Designing a minibinder against a RelE/ParE family toxin

The target was a RelE/ParE family toxin from a type II toxin-antitoxin system of Coriobacteriia, and the sequence used may be a single domain of the protein.

Target sequence: MAEAQQEYRDIVGYLVSMSRSEQAARNFMEEFDKQVNLVAENPELYGLSRVPELAERGYRCAPMNNYIALYKVADGQIVVCRIVHKSRDYARLL

The starting design, an 86-residue minibinder: MTLEQQLAKYKKKERVVTFLIDVYKQRKADAKEAEKKARKEGSPDALAAAVRYREQAKSNAASIKRVKARLKVVLKKKAAVEKALS

A model of the two together, with the target as the first chain:
Amino acid sequence: MAEAQQEYRDIVGYLVSMSRSEQAARNFMEEFDKQVNLVAENPELYGLSRVPELAERGYRCAPMNNYIALYKVADGQIVVCRIVHKSRDYARLL
Amino acid sequence: MTLEQQLAKYKKKERVVTFLIDVYKQRKADAKEAEKKARKEGSPDALAAAVRYREQAKSNAASIKRVKARLKVVLKKKAAVEKALS
């Protein structure tokens, strides 16, 4: 999704802007790839969101260290909708 | 590690490094645009901010140069593996 693509770029940009944080950006990209591969192999690996409105709409949360990826399963494939910091109130983003 | 596995590794490194270059390029462009806007506003605070934006653009430009050098190394290693597979 366009939002998730922009959020991915924004997170990488933030991590490279922190002093000595280029390794943190690489670690984030590696963790994202790992989680996407795991979820692609098993789309229901993570349960539906604990937020009732998101669960009703089929959203699931894949963890990636300090971030989460909100994704859905559509036609047997995963769609990453949002990538946000785990502390954020992400129910209102959708 | 097999040659095919090595090739996959270098293709992944190439993708990561190329993305970092694009991130630094966008940050440089954003800093230049922010500088332009601040100089147009022209208040003392805005002019002070413009100096900081110019330095941010220079810092990102230096990072682009450094990461492009890293990309050249990755591409050389990838090419060596491709030659070994041919």

The site lay on the target's helices. It offered the largely nonpolar side chains of Y8, V12, V16 and M29, the small residues G13 and S17, the basic R9 and R26, and the acidic E22, E30 and D33. The binder met this surface mainly with its first helix, while its second passed near the target's E22 and R26.

Each design below added a mutation to the incumbent, meaning the best design up to that point, and was compared with it. All structures and binding effects, however plausible, were predicted by computation and not measured.

1. S63K, in the binder's second helix, ranked about the same as the starting design. Neither serine nor the longer, positively charged lysine kept a consistent contact with the target, which probably explains the indifference. The starting design remained the incumbent.

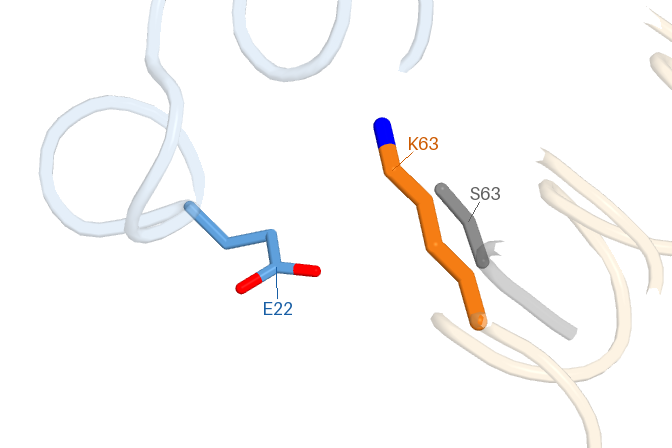
S63K is shown with the target's E22, with the old side chain in gray, the new one in orange and the target residue in blue. Only one of the repeated predictions is pictured each time, with dashes for its possible hydrogen bonds; the discussion ignores those that don't recur across predictions.

2. F19E, in the first helix, was predicted to diminish binding. Phenylalanine had rested against the target's Y8, R9 and V12, whereas the glutamate variant could not be placed reliably. An acid might seem a natural partner for R9, but any such attraction apparently failed to make up for losing the ring. The mutation was dropped.

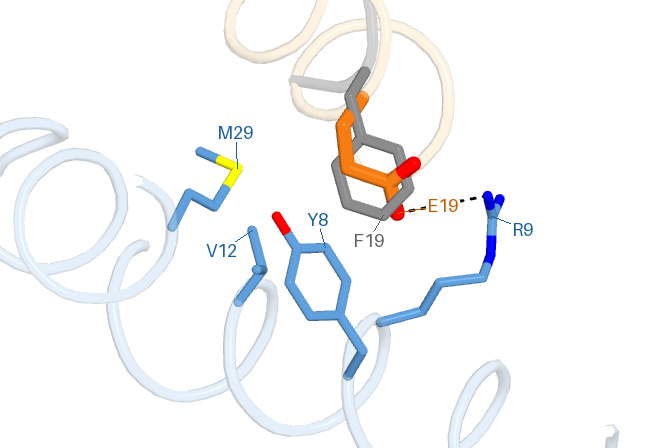
F19E is shown with the target's Y8, R9, V12 and M29.

3. L20Y ranked far worse than the incumbent. This first-helix leucine had lain against the target's E22 and M29, and with tyrosine the model found no dependable arrangement of the complex. A rigid ring tipped with a hydroxyl may have been too bulky or too polar for the space, so leucine stayed.

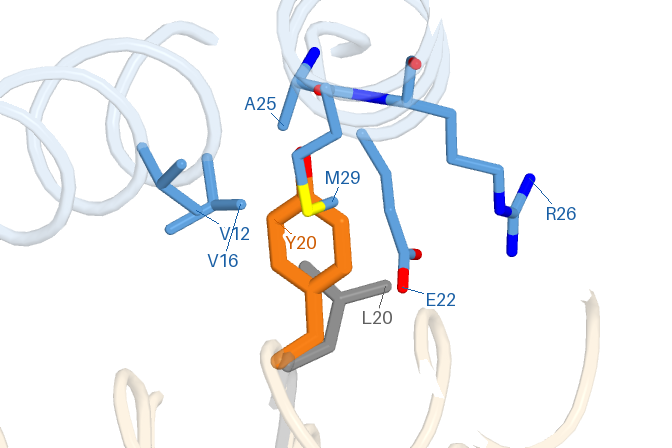
The L20Y variant is laid onto the earlier design's pose, beside the target's V12, V16, E22, A25, R26 and M29.

4. F19K came out behind in the prediction and was set aside. The ring's contacts with the target's Y8, R9 and V12 gave way to an uncertain binding geometry. Since both an acid and a base had now fared worse here, loss of phenylalanine seemed a likelier cause than the sign of the charge.

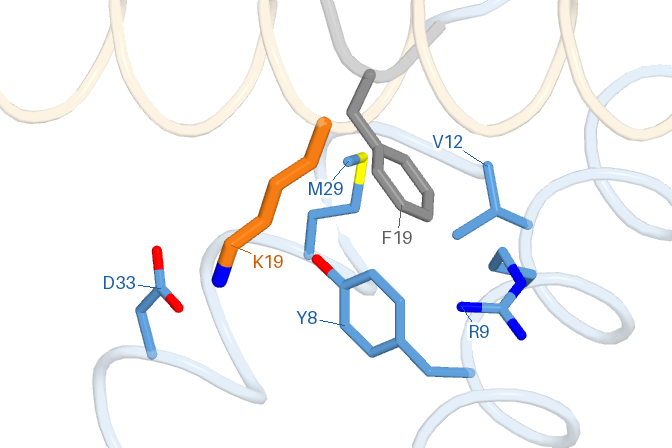
F19K appears with the target's Y8, R9, V12, M29 and D33.

5. V16I, in the binder's first helix, was predicted to boost binding. Both valine and isoleucine leaned on the target's M29, so the partner did not change. Isoleucine keeps valine's branched shape and adds one carbon, which may have given a snugger fit against the flexible methionine. This design became the incumbent, and V16I was carried forward.

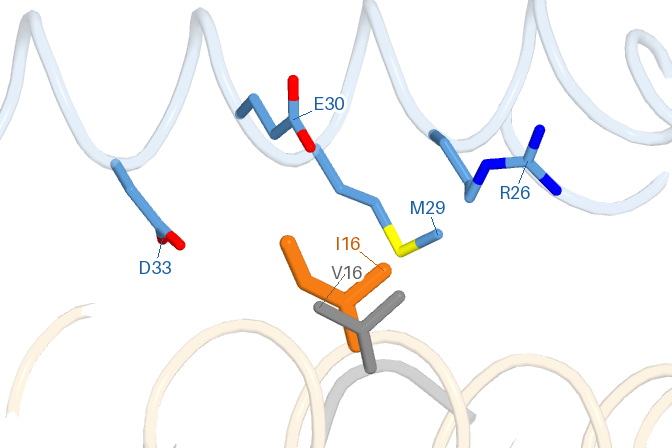
The binder's V16I is shown with the target's R26, M29, E30 and D33.

6. D22Q gave a poorer predicted binder. In the incumbent, D22 on the first helix made a backbone hydrogen bond and a salt bridge with the target's R9, while glutamine only grazed that arginine. An amide can form hydrogen bonds but carries no charge, so the missing ion pair was a plausible cause. Aspartate was retained.

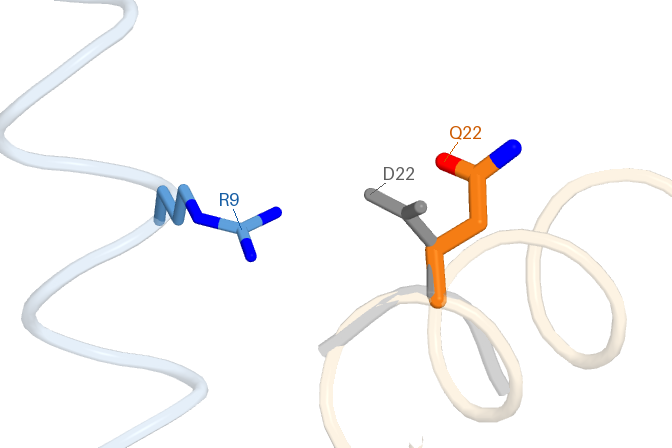
D22Q is drawn beside the target's R9.

7. With F19N, the design fell far behind in the prediction. The incumbent's phenylalanine touched the target's M29 as well as Y8, R9 and V12, but no trustworthy placement emerged for asparagine. A short, polar amide was presumably a poor cover for so broad a patch, and the mutation was discarded.

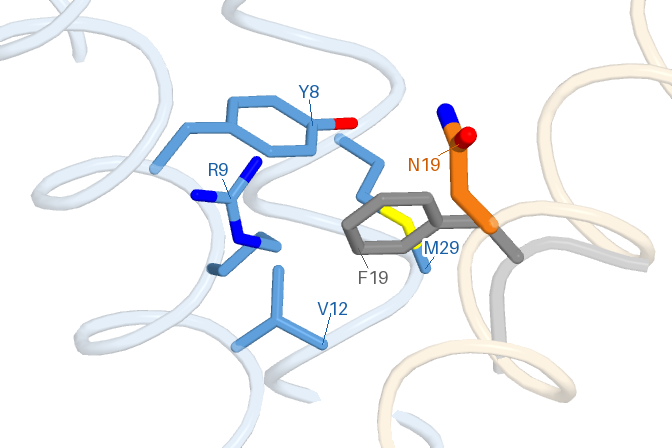
F19N is shown among the target's Y8, R9, V12 and M29.

8. Y24W was predicted to diminish binding greatly. Tyrosine, on the first helix, had sat against the target's V16, and the tryptophan variant had no well-defined bound position. Aromatic character alone was evidently not enough, perhaps because the larger double ring did not fit. The incumbent stood.

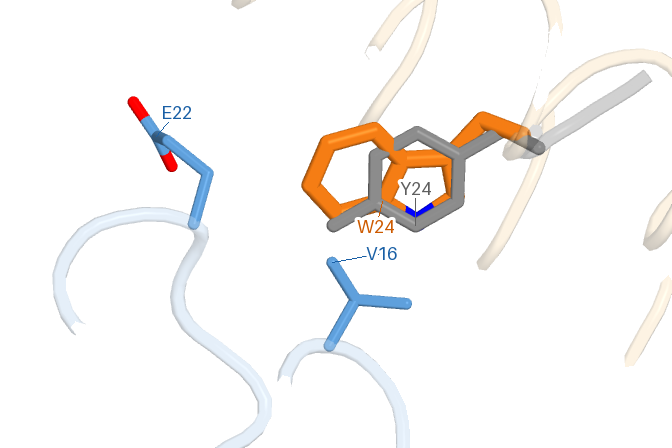
Y24W appears with the target's V16 and E22.

9. D22K ranked worse and was not kept. Aspartate had paired with the target's R9, but in this variant the binder sat differently, with lysine forming a salt bridge to the target's E22 close to the like-charged R26. The new ion pair apparently did not compensate for the old arrangement, a reminder to check the whole pose before valuing any single contact.

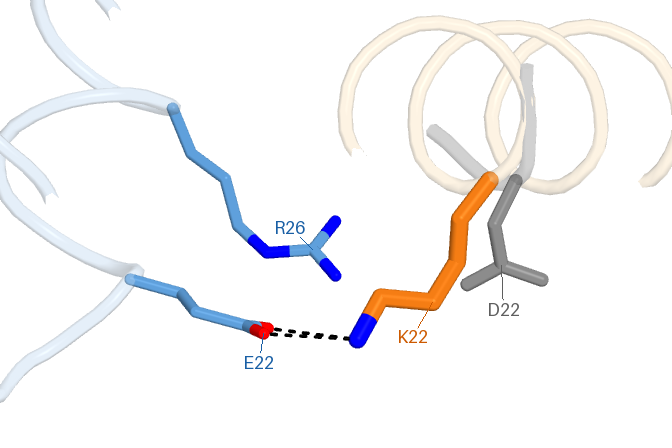
D22K is shown with the target's E22 and R26, with the old binder laid onto the new pose.

10. V23D produced a far poorer predicted binder. Valine, on the first helix, had made a nonpolar contact with the target's V12, and the model could not settle on a complex for aspartate. Stripping water from a carboxylate to press it against a hydrocarbon surface is costly, which was a likely reason. Valine stayed.

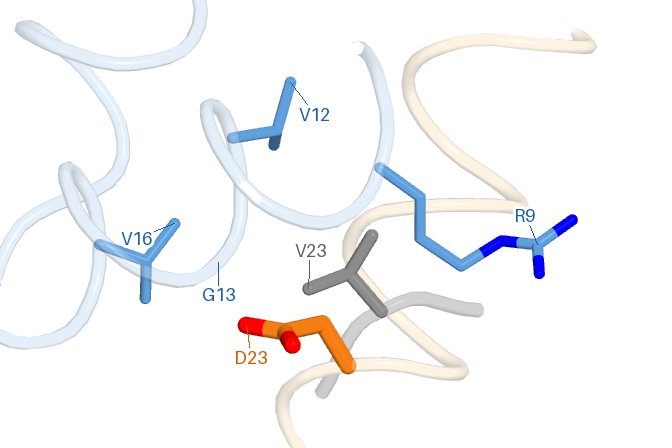
V23D is drawn with the target's R9, V12, G13 and V16.

11. F19L ranked far worse, leaving the incumbent unchanged. Where phenylalanine had spanned the target's Y8, R9, V12 and M29, the leucine variant could not be positioned with confidence. Leucine is also hydrophobic, so the result suggested that the ring's size and flat shape mattered beyond simply being nonpolar.

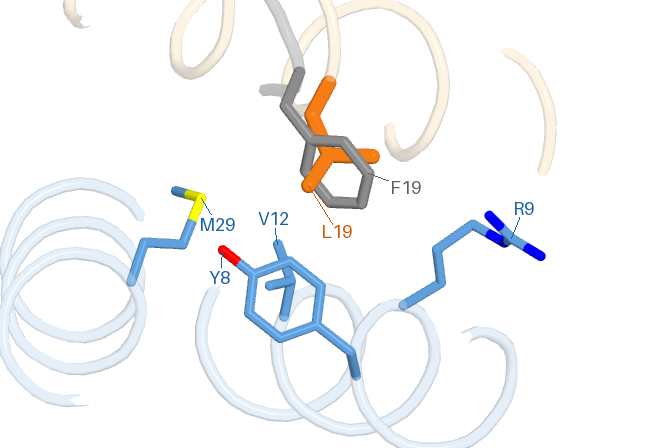
F19L appears with the target's Y8, R9, V12 and M29.

12. R27Q, further along the first helix, came out ahead in the prediction. In the incumbent, arginine lay against the target's S17, whereas glutamine hydrogen-bonded to the backbone of G13. Glycine leaves its backbone accessible, and a shorter, neutral donor may have suited that spot. Arginine had also reached that backbone in the starting design, however, so the bond alone was an incomplete explanation. The incumbent became V16I/R27Q.

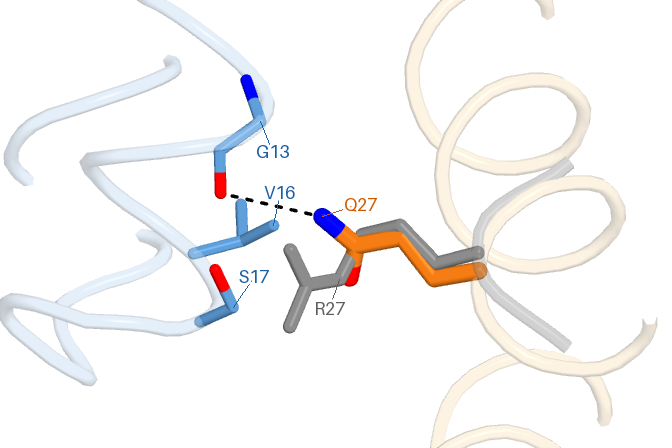
R27Q is shown with the target's G13, V16 and S17.

13. R70E, in the second helix, made a better predicted binder. Arginine had held a positive charge close to the target's R26, and glutamate formed a salt bridge with it instead. Turning repulsion into attraction was the likely benefit, even though the binder's R66 now also came near R26. The incumbent became V16I/R27Q/R70E.

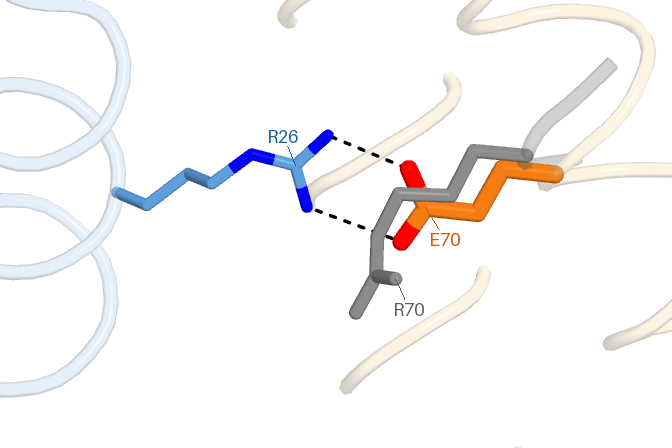
R70E is drawn beside the target's R26.

14. L20K was predicted to diminish binding sharply and was dropped. Leucine had nestled against the target's E22, R26 and M29, while the lysine variant yielded no reliable pose. Although E22 and R26 carry charges, leucine probably used their hydrocarbon stems as a packing surface. Together with L20Y, this pointed to a preference for a compact, nonpolar side chain.

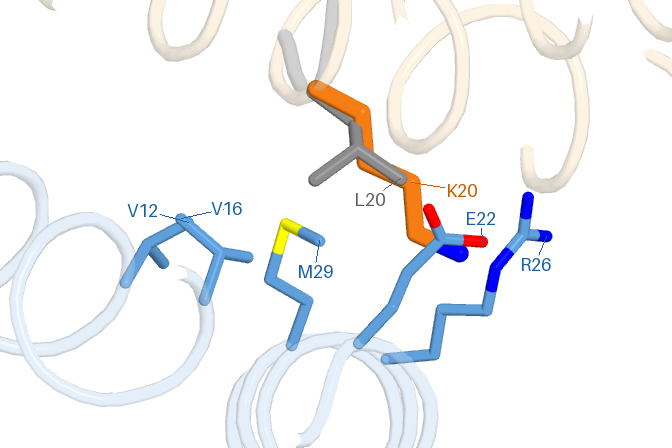
The L20K variant is laid onto the earlier design's pose, beside the target's V12, V16, E22, R26 and M29.

15. F19R came out behind the incumbent in the prediction. Arginine kept contact with the target's Y8 and M29, adding a hydrogen bond to Y8 and a salt bridge to D33. It lacked phenylalanine's contacts with R9 and V12, however, and the binder's K12 no longer touched D33. The lost packing appeared to outweigh the polar gains, and phenylalanine was retained.

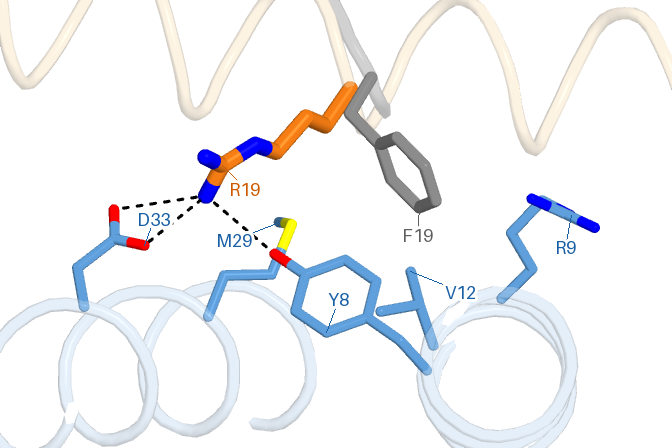
F19R is shown among the target's Y8, R9, V12, M29 and D33.

16. R15K, in the first helix, left predicted binding essentially unchanged. Arginine and lysine each formed a salt bridge with the target's D33, suggesting that either positive group could serve. The incumbent kept its arginine.

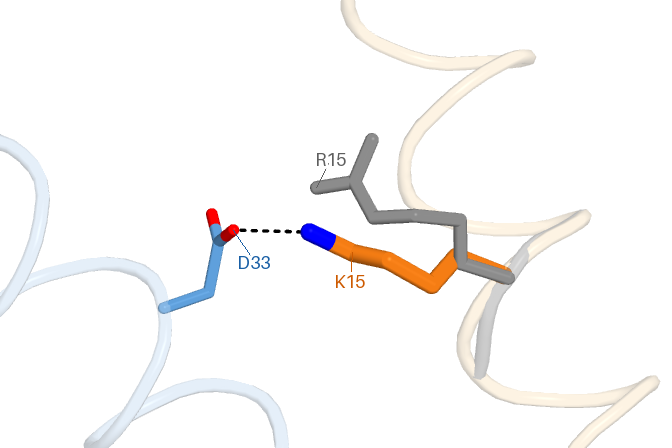
R15K appears beside the target's D33.

The best design overall was V16I/R27Q/R70E. It ranked far better than the starting design, and its interface was predicted with confidence.

Final sequence: MTLEQQLAKYKKKERIVTFLIDVYKQQKADAKEAEKKARKEGSPDALAAAVRYREQAKSNAASIKRVKAELKVVLKKKAAVEKALS

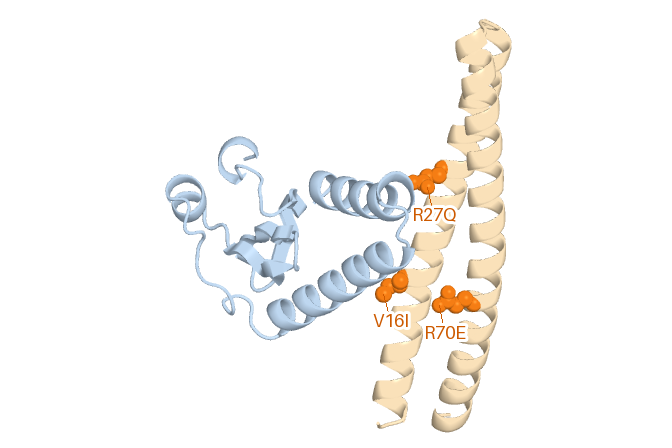
The whole final complex is shown with the target in pale blue, the binder in pale orange and the side chains of V16I/R27Q/R70E as orange spheres.

Against this target, the predictions favored a closely fitted, largely nonpolar face on the binder's first helix. Isoleucine was preferred to valine at position 16, against the target's M29. Position 19 favored phenylalanine across the target's Y8, R9, V12 and M29, although the contacts did not explain why leucine and asparagine cost more than the charged replacements. The binder's L20 met the target's E22, R26 and M29, and its V23 met V12. Its Y24 lay against the target's V16 and E22, hydrogen-bonding to the latter in the final model.

Around that face, the predictions favored complementary polar groups: arginine or lysine at binder position 15 for the target's D33, glutamine at 27 for the G13 backbone, and glutamate at 70 for R26. Aspartate was preferred at binder position 22, though its pairing with R9 was not among the final model's contacts. The binder's K12 and R66 met the target's D33 and E22, respectively, but were never varied. The changes to avoid were removing the ring at binder position 19, putting charge at 19, 20 or 23, enlarging 20 or 24, neutralizing or reversing the charge at 22, and setting a positive charge at 70 opposite the target's R26.